# Designing a nanobody against a HesB family protein

Target, a HesB family protein from Coxiellaceae: MTQAETIIEFTKAAYTHIQSLIKKRTEHSFFRLSIKKTGCSGYMYQPEIVENPKENDVLMKTAIGLSVAIDPKCLHMIKGTVVDYVKKDLGQYQLHFNNPNAIGACGCGESFHLKEE

Starting nanobody binder, numbered sequentially: QVQLQESGGGLVQAGGSLRLSCAASRSLDSIVVLNWYRQPPGMQRELVATIYRGGSTDYADSVKGRFTISRDRARNTVYLQMNSLKPEDTGVYYCNALEINTLKLTLYDYWGQGTQVTVSS

In silico complex, binder last:
Amino acid sequence: MTQAETIIEFTKAAYTHIQSLIKKRTEHSFFRLSIKKTGCSGYMYQPEIVENPKENDVLMKTAIGLSVAIDPKCLHMIKGTVVDYVKKDLGQYQLHFNNPNAIGACGCGESFHLKEE
Amino acid sequence: QVQLQESGGGLVQAGGSLRLSCAASRSLDSIVVLNWYRQPPGMQRELVATIYRGGSTDYADSVKGRFTISRDRARNTVYLQMNSLKPEDTGVYYCNALEINTLKLTLYDYWGQGTQVTVSS
């Protein structure tokens, strides 16, 4: 039985940070999310701010108005993810991806592995 | 709701060809991504080929140049043409369709039951 799942959510902290980055570019920019494979069987989140989403990107707008583009290749991997913006060890802030399909929550630029089905 | 049914699997010798079919219970026009996955024996399911709503395609490196995904919108069917088959291509092949609701930010994830492909040396 197939049931609808939330694709992605953002905390207020993540939204505020991402909107500030979008405003530095153009107001029509998107927060784009994709995933790349790492060399050792892991994956890495690839968040970026783009003016032009890729041809096949899934485009959406969150309830609070954030424009989002998602690489359709990663929809399976990231469904249900909550994006947060958190303080790291040396006081710097980073985006953090709390992904129910992954082992552990992970900041951008860090590797993660998918849970077994 | 979309029902997906794979067919066309079987036993084939290395170097041979097979064409898999995935029949959908309704129009594919609302589907943003159509995938073929495979699950080799004792391993996790892996993505093999993708066709997007706009018609562009993408392939796993291990099958590039050998496999071709296509779709027939009139027949609500997705195909996977598999040429130059290798024993490593052995596994259960699954059709997968992703449908989204951009207003609710939700995803529907449809899967077929799978069809077995066995490539003997």

All structures and binding effects described here come from computation, not from experiment.

## Round 1: Y52R

Could Y52R, in the binder's CDR2, give it a tighter hold on the target?

Result: No, a looser hold is predicted. Y52 rests against target N56, P72 and K73, whereas the arginine variant cannot be placed reliably. Losing the ring and bringing positive charge near K73 may both hurt. The starting design remains the parent, the best design so far.

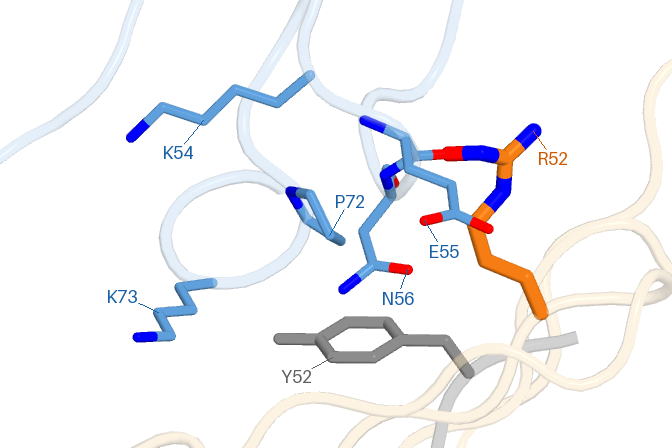
Y52R near target N56, P72 and K73, with the old side chain gray, the new one orange and target residues blue. In every panel, a dashed line is a polar contact in that particular model; only those that persist from model to model count as bonds in the text.

## Round 2: I100L

Should I prioritize I100L, in CDR3, when choosing which binders to make?

Result: No, deprioritize it; predicted binding falls. Binder I100 lies against target I7 and V58, but leucine leaves the binding position uncertain. Both side chains are hydrophobic and equal in size, so where they branch probably matters. The parent stays.

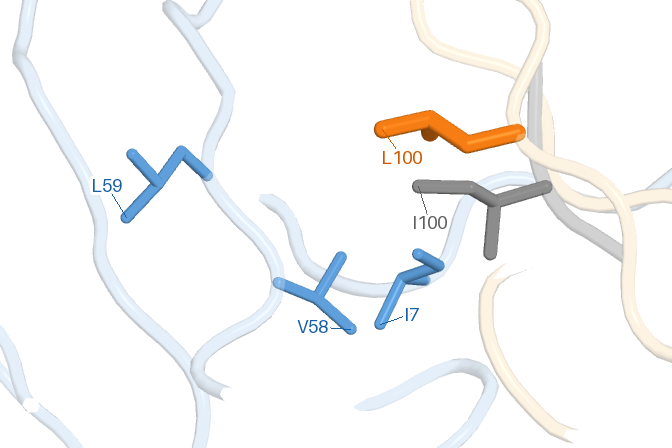
I100L beside target I7, V58 and L59.

## Round 3: T106I

Is the CDR3 variant T106I a weaker or stronger partner for the target?

Result: Apparently neither, by prediction. Binder T106 touches target A4 and E5, while isoleucine touches only A4. In this parent, the threonine hydroxyl and the E5 contact seem dispensable. The replacement is not kept.

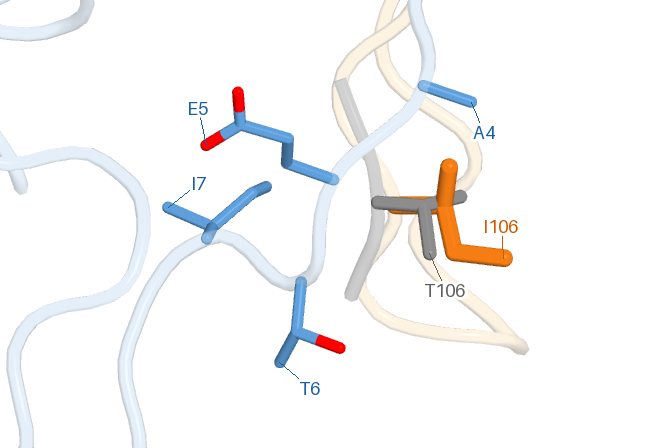
T106I alongside target A4, E5, T6 and I7.

## Round 4: I100T

Could I100T in CDR3 tighten the binder's hold?

Result: No, the modelled hold stays similar. Threonine preserves both contacts, with target I7 and V58. Like isoleucine, and unlike leucine, it branches at the beta carbon, suggesting that shape counts for more here than hydrophobicity. The parent is unchanged.

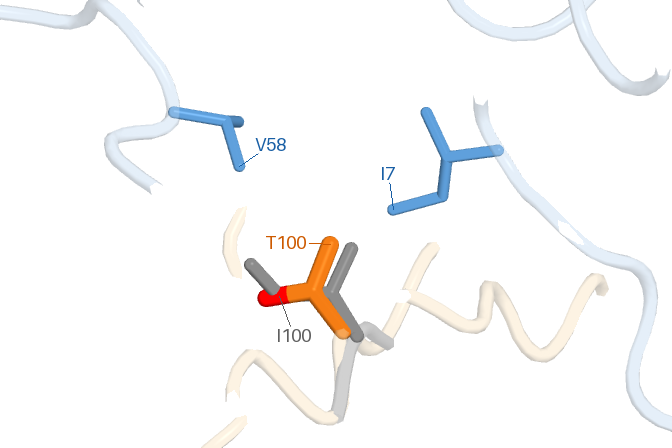
I100T next to target I7 and V58.

## Round 5: N96H

Should I prioritize N96H, near the start of CDR3?

Result: No, deprioritize it; binding is expected to fall. Binder N96 touches target H76 and hydrogen-bonds to it. With histidine, no dependable arrangement emerges, perhaps because a ring is too bulky for the space asparagine fills. The parent keeps N96.

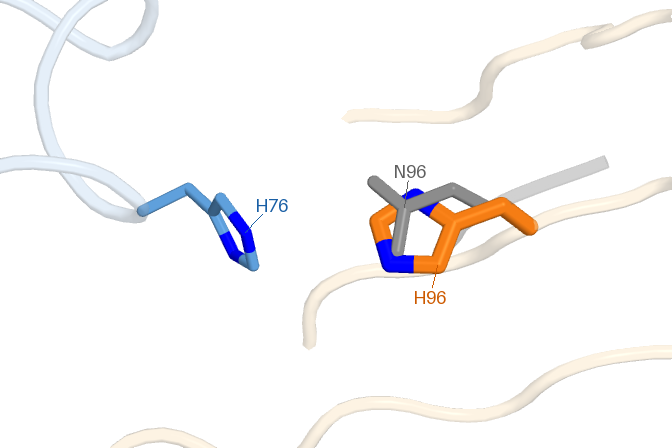
N96H facing target H76.

## Round 6: L107F

Is the CDR3 variant L107F a weaker or stronger partner?

Result: Much stronger, the prediction suggests. Binder L107 contacts target I7 and K79 and forms a backbone hydrogen bond with target E5. Phenylalanine retains all this and adds packing against target E5, T6 and L75. The broad ring probably fills the space between the target's N-terminal segment and helix more completely.

Elsewhere, binder Q1 gains contact with target T2, and binder V32 with target V58 and P72, while binder I100 leaves target I7. The L107F variant becomes the parent.

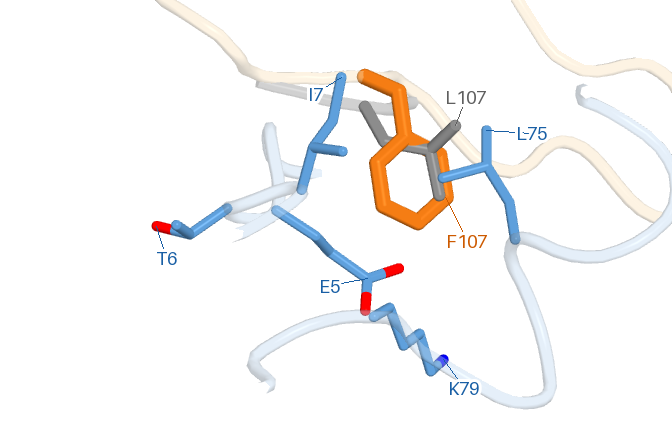
L107F among target E5, T6, I7, L75 and K79.

## Round 7: T106H

Could T106H in CDR3 give a tighter hold?

Result: No, a much looser hold is predicted. Binder T106 now touches only target E5, and the histidine variant has no trustworthy placement. T106 sits between two residues that hydrogen-bond to the target's backbone, and a bulkier side chain may disturb that pairing in this parent. The replacement is dropped.

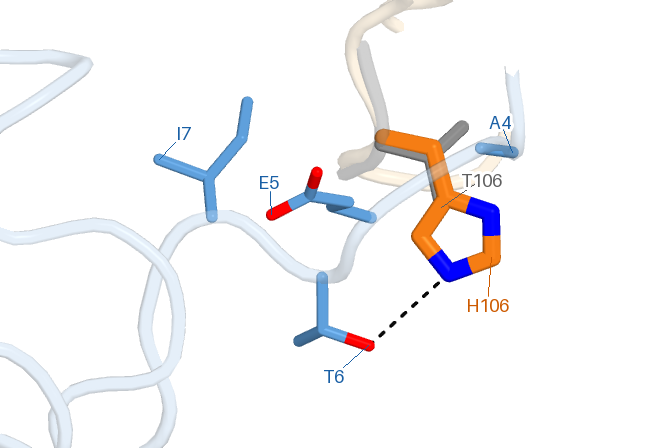
T106H beside target A4, E5, T6 and I7.

## Round 8: L105M

Should I prioritize L105M in CDR3?

Result: Yes, prioritize it; computed binding rises. Both leucine and methionine at binder position 105 lie against target M60 and T62 and form a backbone hydrogen bond with target I7. The unchanged contacts do not explain the gain, though flexible, unbranched methionine may fit this strand surface better. L105M joins L107F in the parent.

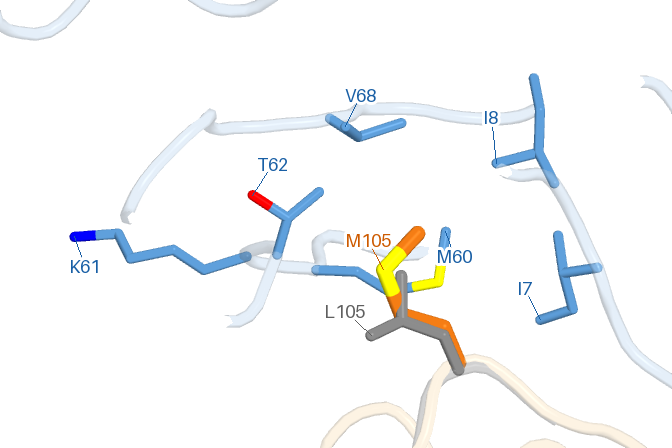
L105M near target I7, I8, M60, K61, T62 and V68.

## Round 9: D58E

Is the CDR2 variant D58E a weaker or stronger partner?

Result: Weaker, it appears from the prediction. Aspartate and glutamate both form a salt bridge with target K73, but binder Y52 loses a contact with target D71. The longer acid may preserve the charge pair at some cost to nearby packing. The parent retains D58.

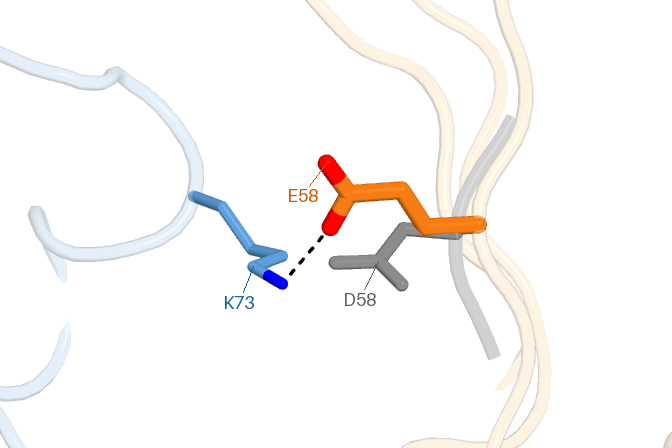
D58E opposite target K73.

## Round 10: T102V

Could T102V in CDR3 tighten the hold?

Result: No, the predicted hold stays similar. Binder T102 and its replacement both touch target M60. Valine has nearly the same shape, with a methyl in place of the hydroxyl, and the extra hydrophobicity seems to add nothing. The parent stands.

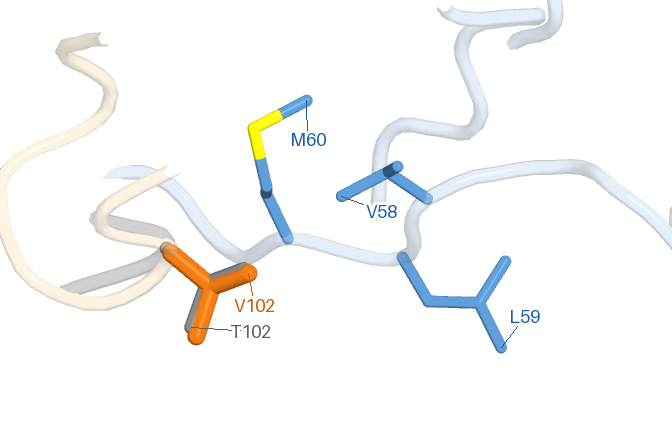
T102V beside target V58, L59 and M60.

## Round 11: V32G

Should I prioritize V32G in CDR1?

Result: Yes, prioritize it; modelled binding rises. Binder V32 touches target V58 and P72, whereas glycine makes no persistent contact. Binder V33 also loses target P72, binder T50 loses target K73, and binder Y52 loses a hydrogen bond to target D71.

These losses cannot explain the improvement. Glycine may relieve crowding or allow a more comfortable loop conformation. The parent now carries V32G, L105M and L107F.

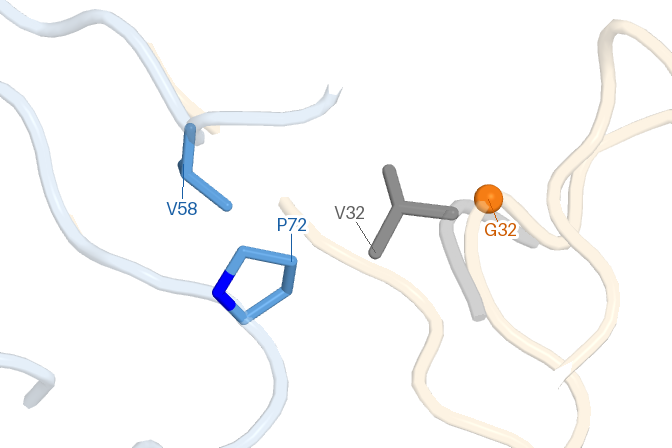
V32G near target V58 and P72.

## Round 12: T106I

In the current parent, does T106I make a weaker or stronger partner?

Result: Much weaker, according to the prediction. The binder shifts on the target, and position 106 trades target E5 for target G42. Binder Q1 also loses its packing against target M1 and T2 and its hydrogen bond to the T2 backbone.

This replacement is neutral in round 3, so its effect depends on the rest of the binder. The intervening changes may leave less room at 106, though none can be singled out. The parent keeps threonine.

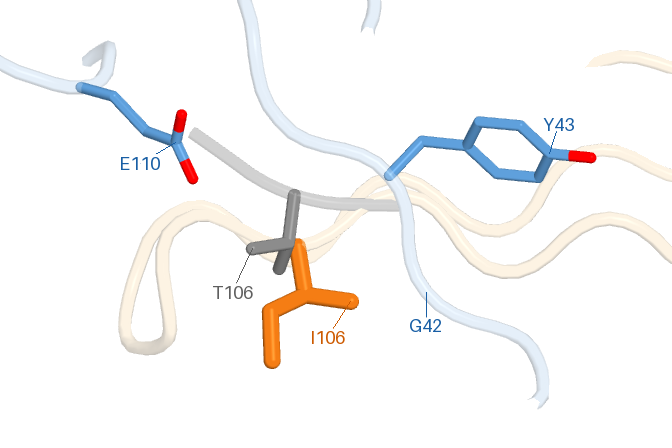
T106I with target G42, Y43 and E110, the old binder superimposed on the new pose.

## Round 13: T102V

Could T102V give a tighter hold now that the parent has G32?

Result: No, the computed hold again stays similar. Either side chain at binder position 102 touches target M60, as in round 10, supporting the inference that the hydroxyl matters little. The replacement is not adopted.

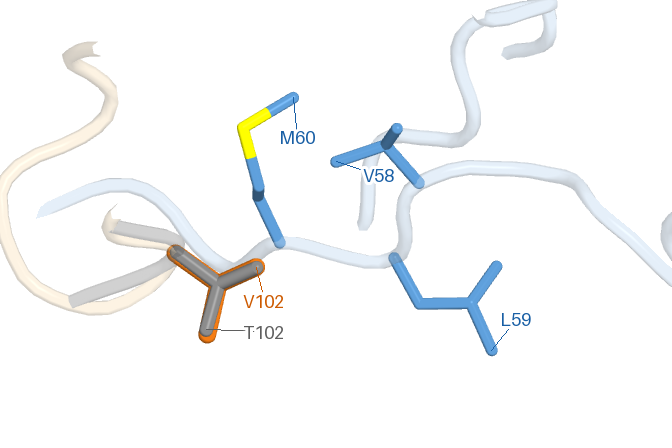
T102V shown with target V58, L59 and M60.

## Round 14: N96Q

Should I prioritize N96Q in CDR3?

Result: No, deprioritize it; predicted binding falls sharply. Binder N96 only grazes target H76 in this parent, and glutamine has no lasting target contact. Binder D109 also loses its hydrogen bond to H76, and binder W111 its packing there. Together with N96H, this suggests that larger side chains disrupt the group surrounding H76. The parent is retained.

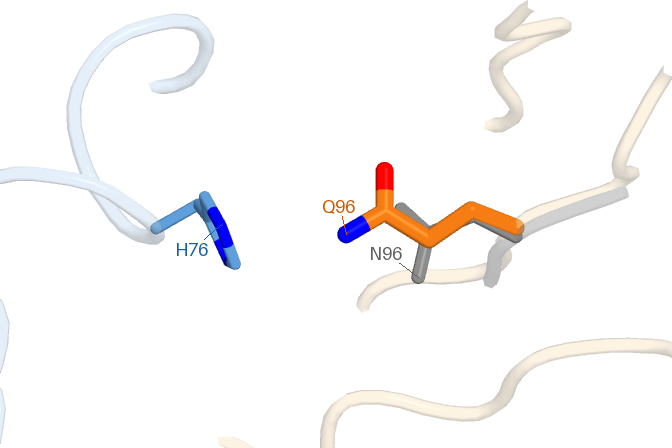
N96Q near target H76.

## Round 15: Y52T

Is the CDR2 variant Y52T a weaker or stronger partner?

Result: Much weaker, the modelling indicates. Binder Y52 covers target N56 and P72, but threonine reaches only N56. Binder V33 picks up P72, and binder S56 gains packing and a hydrogen bond with target E55, while binder Q1 loses its hold on target M1 and T2. As with Y52R, the missing aromatic ring is a plausible cause. The parent keeps tyrosine.

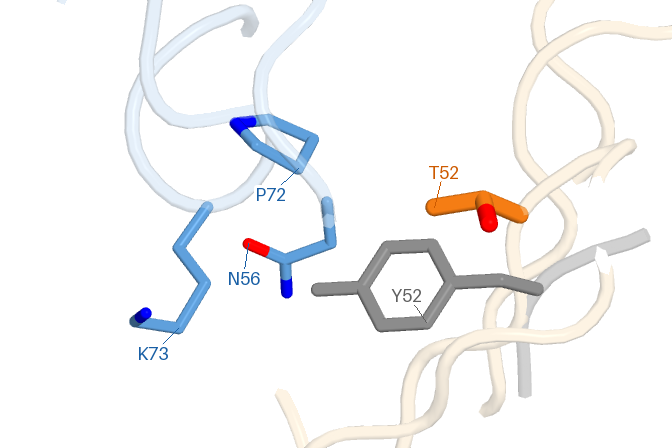
Y52T beside target N56, P72 and K73.

## Round 16: Y108S

Could Y108S in CDR3 give a tighter hold?

Result: No, a much looser hold is expected. Binder Y108 lies along target T2, Q3 and A4, which serine merely brushes, and binder F107 loses its packing against target E5. The large ring probably steadies the target's N-terminal segment against CDR3. The parent is unchanged.

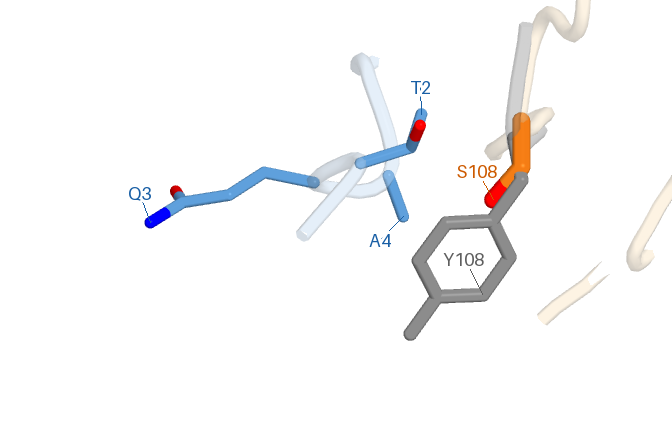
Y108S along target T2, Q3 and A4.

## The overall best design

The best design carries V32G, L105M and L107F. It is predicted to bind far better than the starting nanobody, with a confidently modelled interface.

Final sequence: QVQLQESGGGLVQAGGSLRLSCAASRSLDSIGVLNWYRQPPGMQRELVATIYRGGSTDYADSVKGRFTISRDRARNTVYLQMNSLKPEDTGVYYCNALEINTLKMTFYDYWGQGTQVTVSS

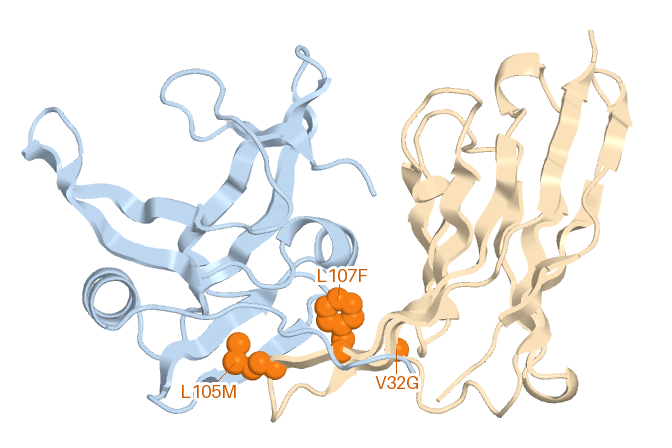
The final complex, with the target pale blue, the binder pale orange and side chains that differ from the start as orange spheres.

## What this target wants from a binder

The predictions favor a CDR3 that pairs with the target's N-terminal segment, through backbone hydrogen bonds from binder positions 105 and 107 to target I7 and E5. They prefer methionine to leucine at 105, against target M60 and T62, and phenylalanine to leucine at 107, against target I7, L75 and K79. Tyrosine at 108 covers target T2 to A4, and threonine is the safest choice at 106.

On the target's helix, H76 is surrounded by binder Y37, L98, D109 and W111, with D109 also pairing with target K79. These binder positions are untested, but nearby 96 favors compact asparagine. In CDR2, the predictions favor tyrosine at 52, over target N56 and P72, and aspartate at 58, opposite target K73.

Small beta-branched residues suit binder position 102, isoleucine or threonine suits 100 in the starting design, and glycine outperforms valine at 32. The predictions argue against losing the rings at 52 and 108, lengthening 58 or 96, placing leucine at 100, or enlarging 106 once the other replacements are in place.